Designing a minibinder against a Lar family restriction alleviation protein

This site posed a problem of mixed chemistry. Its strands and loops offered hydrophobic side chains to cover, but set them among acidic and basic groups and backbone atoms that needed polar partners. The target was a Lar family restriction alleviation protein from Eubacteriales, possibly one domain of it, and the binder was a helical protein of 94 residues. All structures and binding effects here came from computational prediction, and none was measured.

Target sequence: MKNDFTIGEITKCKEDEVKPCPFCGGKEIVIDKYEHQVGERFRIFCCGCMAMIDPGYAQNKHTVIDMWNKRSK

Starting binder: SARRIRRLVRKLVRLAKKFVKLVKEGELSERPILWKFERILENIGFIRKMIREEPEMSEKEKKELIKKLEEIYKMPEMQKLLKKLAKKYKKFLQ

Each mutant was made from, and compared with, the best design up to that point, called the incumbent. Mutated positions always refer to the binder.

1. From what the model said, L to M at position 22 together with P to L at position 32 likely diminished binding greatly. L22, in helix 1, had grazed target I10, while P32, in helix 2, had rested against target F45 and C47. The mutant could not be placed reliably on the target, and neither mutation could be singled out. The starting design remained the incumbent.

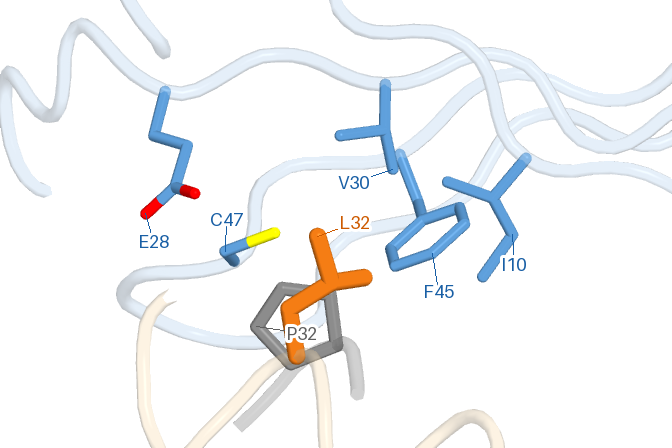
P to L at position 32 near target F45 and C47, with the old side chain gray, the new one orange and target residues blue. In every panel, a dashed line is a polar contact in that particular model; only those that persist from model to model count as bonds in the text.

2. Due to L to V at position 15, the predicted interaction was undermined. L15, in helix 1, had lain against target I7 and G8. Valine is shorter and branches nearer the backbone, but with no trustworthy model of the complex, the cause stayed unclear. The mutation was not kept.

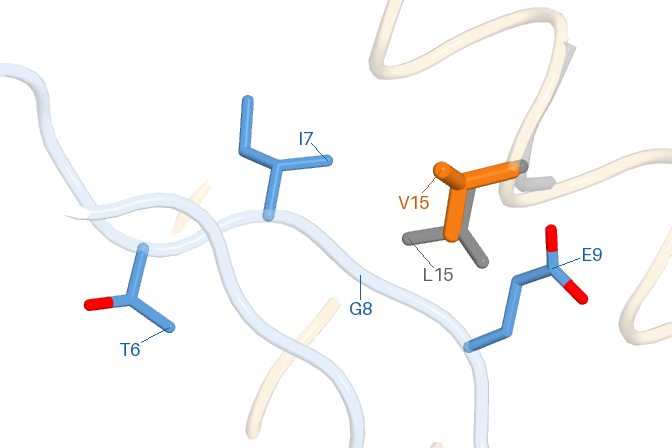
L to V at position 15, beside target I7, G8 and E9.

3. Following K to Q at position 36 and I to L at position 47, both in helix 2, predicted binding was enhanced. Q36 retained the lysine's hydrogen bond to the target G8 backbone and its contact with I10, but gave up a hydrogen bond to T6 and a salt bridge with D32. I47 had brushed target F5, whereas L47 had no consistent partner. Elsewhere, binder L8 gained contact with target I7, L22 settled against I10 and K11 paired with E40, while binder K18 and W35 lost some packing. The gain may have reflected this wider adjustment, and could not be assigned to either mutation. This mutant became the incumbent.

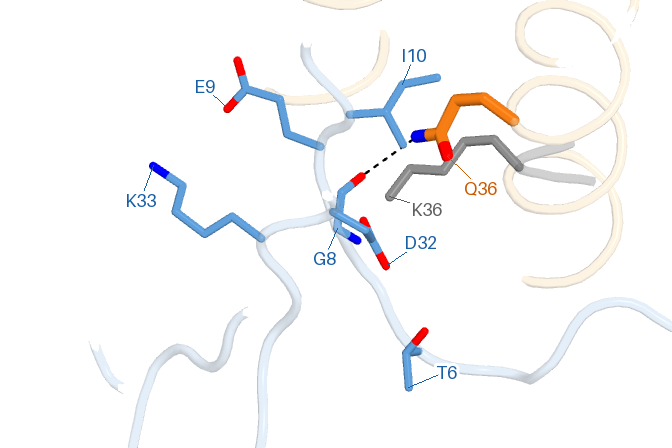
K to Q at position 36, among target T6, G8, I10 and D32.

4. According to the model, W to L at position 35 likely weakened binding severely. The tryptophan, in helix 2, had covered target I10, F45 and M50, and the mutant had no dependable bound arrangement. Leucine is also hydrophobic, but was probably too small to span this patch. W35 stayed.

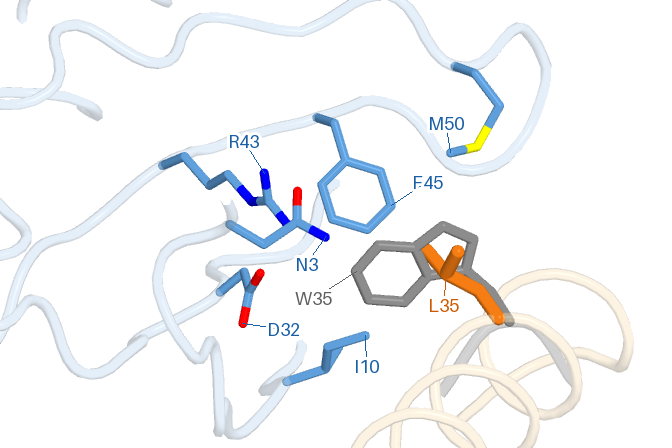
W to L at position 35, facing target I10, F45 and M50.

5. Due to L to M at positions 8 and 28, the modelled interaction was badly undermined. L8, in helix 1, had touched target I7, and L28, in the loop between helices 1 and 2, had nestled against target I10, K12 and E28. No convincing complex emerged. Flexible methionine may have fitted less snugly at either site, and both leucines were retained.

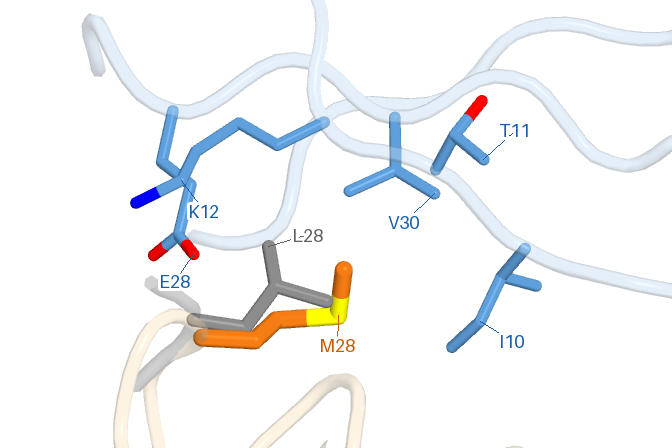
L to M at position 28, near target I10, K12 and E28.

6. Following P to F at position 32 and F to Y at position 46, predicted binding was sharply reduced. In helix 2, P32 had met target C47 and F46 had met target F5. The mutant's placement was uncertain. As in mutant 1, a bulkier residue had replaced the proline, which suggested limited room there, although a second mutation clouded both cases. The incumbent stood.

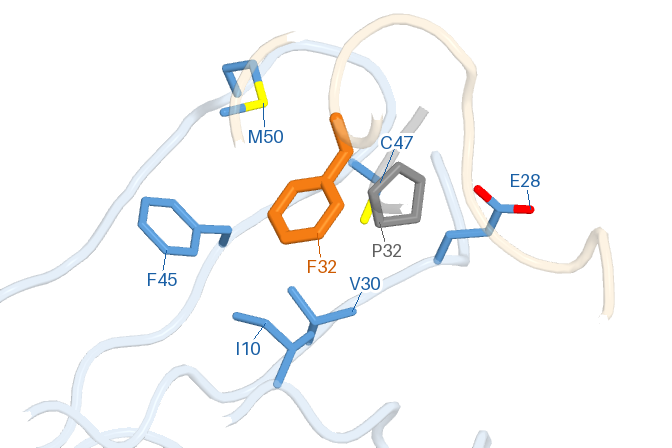
P to F at position 32, near target F45, C47 and M50.

7. From what the model said, E to D at position 42 likely had little effect on binding. This helix 2 residue traded contact with target N3 for contact with F5, and binder R39 moved a hydrogen bond from the target T6 backbone to that of G8. Shortening the side chain while keeping its charge apparently just exchanged comparable contacts. The mutation was not adopted.

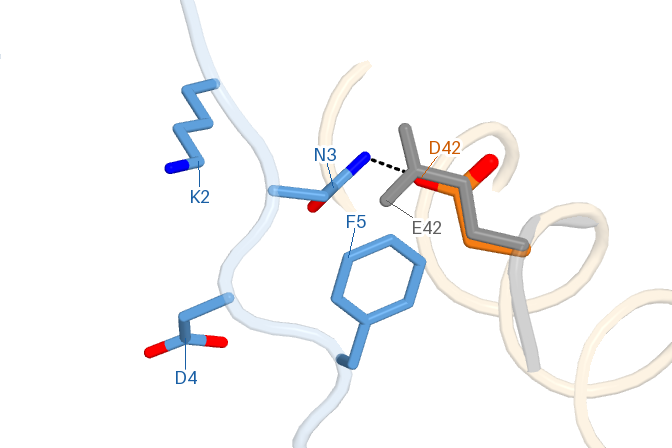
E to D at position 42, beside target N3 and F5.

8. Due to L to V at position 15, now made alongside Q36 and L47, the predicted interaction was reinforced. Valine kept the leucine's contacts with target I7 and G8 but no longer reached E9. Binder R39 again shifted from the target T6 backbone to G8, a change that had brought no benefit in mutant 7. The contacts did not clearly explain the gain, and the contrast with mutant 2 suggested that valine's value depended on the surrounding sequence. This mutant became the incumbent.

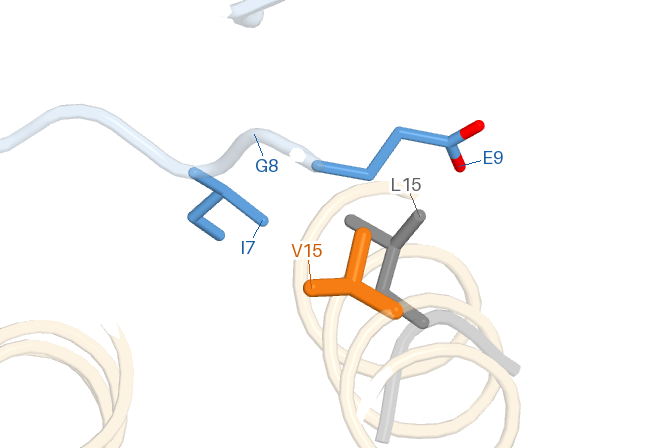
L to V at position 15, alongside target I7, G8 and E9.

9. Following W to L at position 35 and R to D at position 39, computed binding fell steeply. W35 had covered target I10, F45 and M50. R39, a turn further along helix 2, had hydrogen-bonded to target T6 and the G8 backbone and formed a salt bridge with D32, despite lying near the positive R43. The model found no credible complex. Since leucine at 35 had already been very damaging alone, the aspartate's share was unknown. Neither mutation was kept.

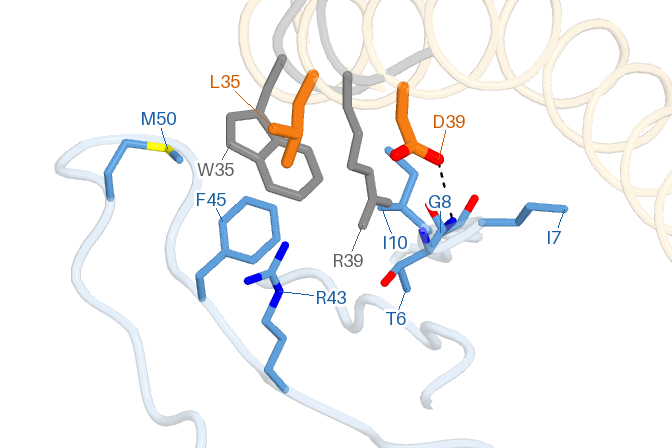
W to L at position 35 and R to D at position 39, near target T6, G8, I10, R43 and F45.

10. The model indicated that F to L at position 46 likely left binding much the same. Leucine lay against target F5 as phenylalanine had, so this contact seemed not to require an aromatic ring. The incumbent kept F46.

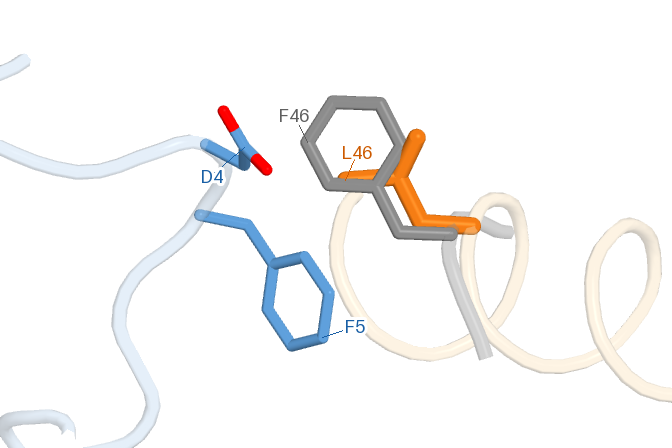
F to L at position 46, next to target D4 and F5.

11. Due to R to E at position 39, the predicted interaction was strongly undermined. Glutamate preserved the hydrogen bond to the target G8 backbone and formed a salt bridge with R43. However, it lost the bond to T6 and put a negative charge beside D32, the arginine's former partner. Binder W35 gained contact with target D32, while V15 lost G8. Pairing with D32 apparently mattered more than pairing with R43, and R39 stayed.

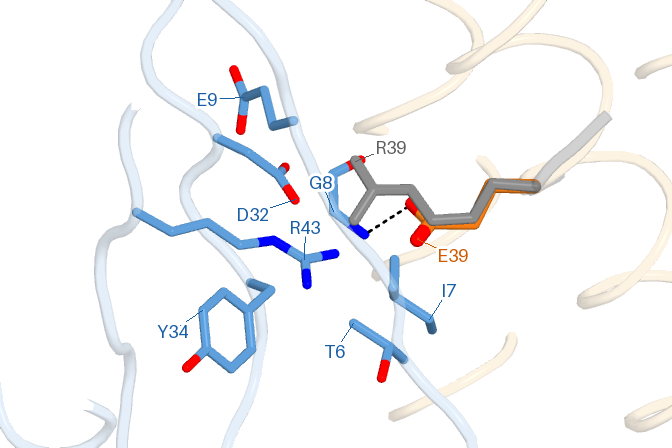
R to E at position 39, among target T6, G8, D32 and R43.

12. Following R to N at position 31, modelled binding was reduced. The arginine, early in helix 2, had hydrogen-bonded to the target G48 backbone and lain against M50. Asparagine bonded to the C47 backbone instead and lost M50, while binder R39 switched back from the target G8 backbone to T6. The shorter side chain probably could not combine hydrogen bonding with packing. The incumbent was unchanged.

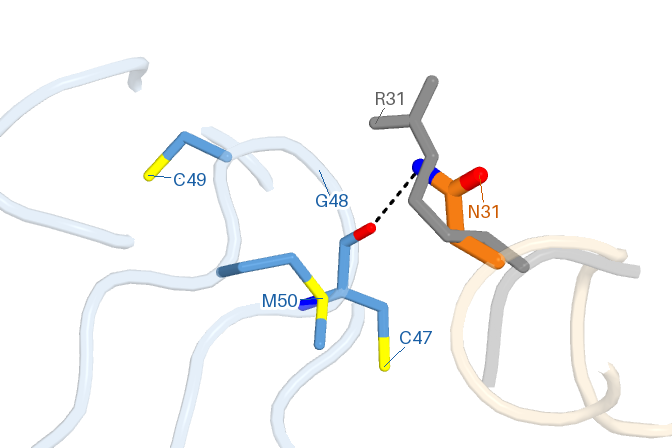
R to N at position 31, by target C47, G48 and M50.

13. From what the model said, R to G at position 39 likely diminished binding drastically. Glycine had no side chain to reach target T6, G8 or D32, and could also have destabilized the helix. No reliable complex was obtained. Because no negative charge was introduced, this suggested that arginine contributed something of its own, and it was retained.

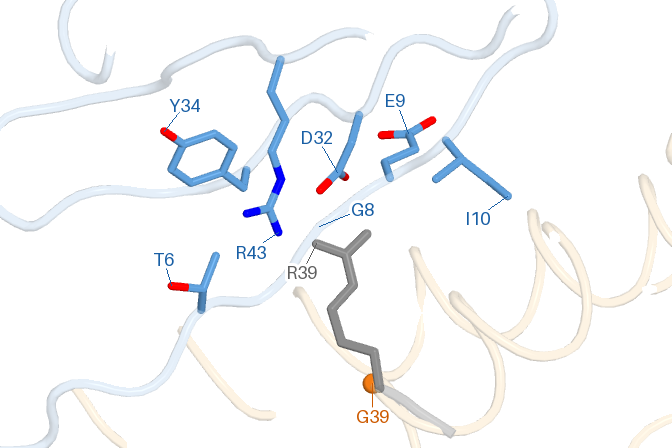
R to G at position 39, opposite target T6, G8 and D32.

14. Due to E to R at position 42, the computed interaction was reinforced. Glutamate had only skimmed target N3, and arginine only skimmed D4, while binder W35 gained contact with target D32. A positive charge may have suited the acidic D4 nearby, but no salt bridge appeared, so the contacts explained little. This mutant became the incumbent.

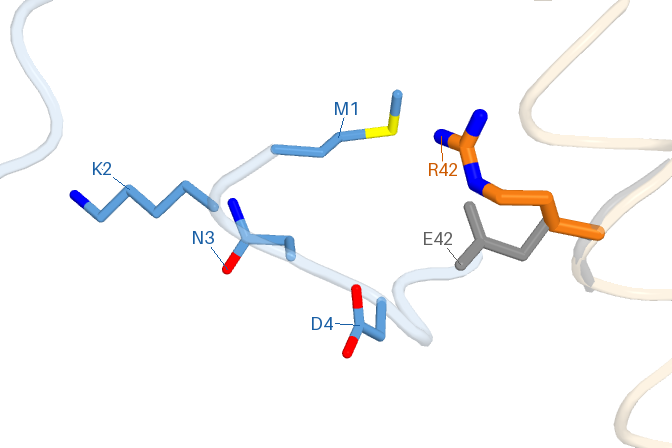
E to R at position 42, near target N3 and D4.

15. Following N to H at position 43, predicted binding was greatly reduced. The asparagine, in helix 2, had fitted against target F5 and I7 and hydrogen-bonded to the T6 backbone. Histidine kept those contacts and added a bond to the F5 backbone, and binder R39 gained one to the T6 backbone. Yet binder L8 and L47 both lost target F5, and W35 lost D32. The larger ring probably disturbed the neighboring packing, outweighing the added bonds. N43 stayed.

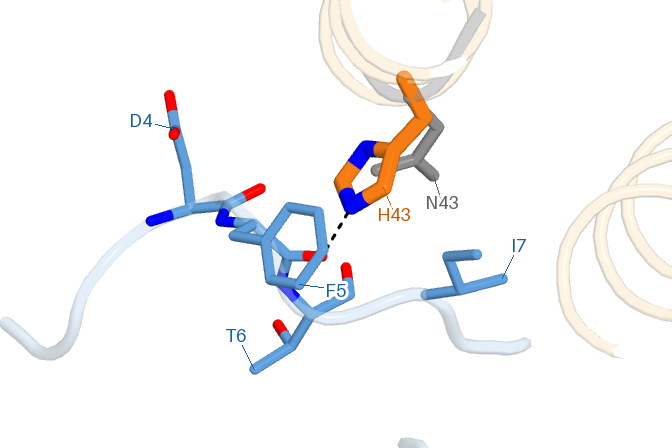
N to H at position 43, against target F5, T6 and I7.

16. In the model, F to V at position 46 likely made no real difference to binding. Valine still reached target F5, which, with mutant 10, suggested that a modest hydrophobic side chain was enough here. The mutation was not carried forward.

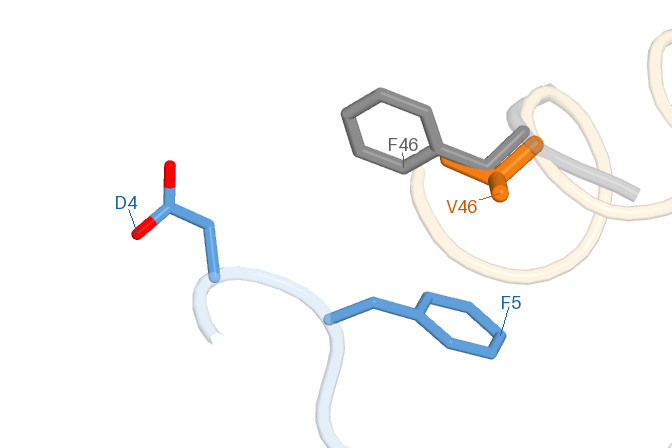
F to V at position 46, beside target D4 and F5.

17. Due to R to I at position 31, the predicted interaction was undermined. In this incumbent, arginine had hydrogen-bonded to the backbone of target C47 and G48 and leaned on M50. Isoleucine made only glancing contact with C47 and M50, and binder L8 lost target F5. Taken with mutant 12, this implied a need for both length and a polar tip. R31 was retained.

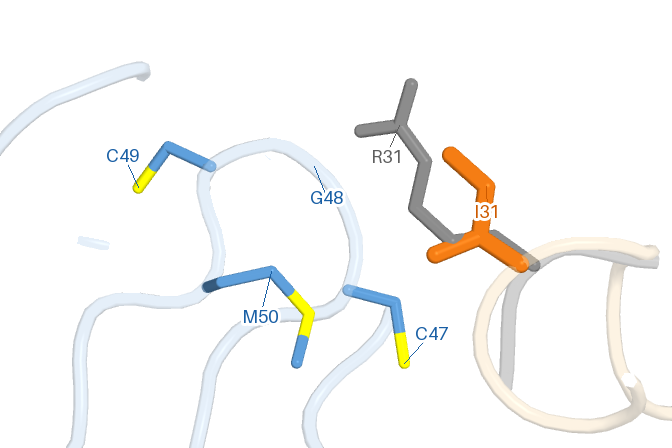
R to I at position 31, near target C47, G48 and M50.

18. Following R to K at position 7, predicted binding was essentially unaltered. The arginine, in helix 1, had formed a salt bridge with target E35, whereas lysine had no lasting partner. That bridge therefore seemed to contribute little, and the incumbent remained.

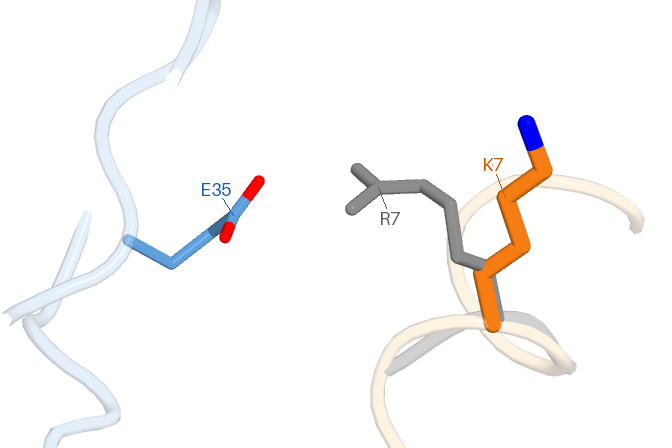
R to K at position 7, with target E35.

The best design overall was mutant 14, which carried L to V at position 15, K to Q at 36, E to R at 42 and I to L at 47. Its interface was modelled with confidence, and it was predicted to bind far better than the starting design.

Final binder: SARRIRRLVRKLVRVAKKFVKLVKEGELSERPILWQFERILRNIGFLRKMIREEPEMSEKEKKELIKKLEEIYKMPEMQKLLKKLAKKYKKFLQ

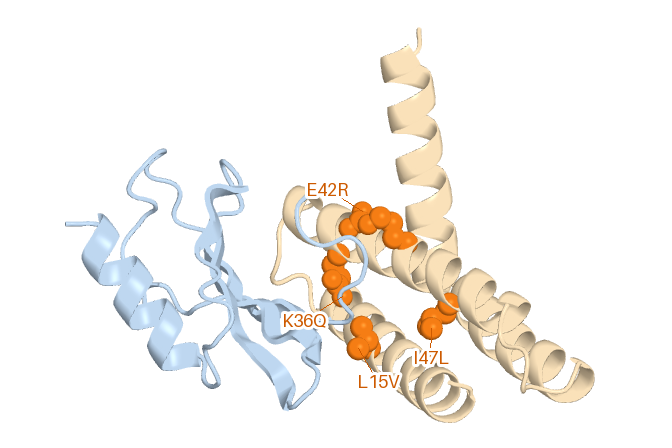
The final complex, with the target pale blue, the binder pale orange and side chains that differ from the start as orange spheres.

The predictions favored an interface carried largely by binder helix 2. Position 35 called for a broad aromatic over target I10, F45 and M50. Position 39 favored arginine, reaching target T6, G8 and D32, and position 31 favored arginine spanning M50 and the C47 and G48 backbone. Position 43 suited a compact amide against the target's F5 to I7 loop. Q36 with L47 was favored as a pair, V15 helped once that pair was present, and arginine was preferred to the acidic residues at 42. Position 46 accepted smaller hydrophobic residues, and position 7 accepted lysine.

The predictions argued against shrinking W35, putting an acid or glycine at 39, shortening R31 or enlarging N43 to histidine. On the weaker evidence of double mutants, they also favored keeping P32 and the leucines at 8, 22 and 28. A new hydrogen bond or salt bridge was no advantage in these models when it came at the cost of the surrounding fit.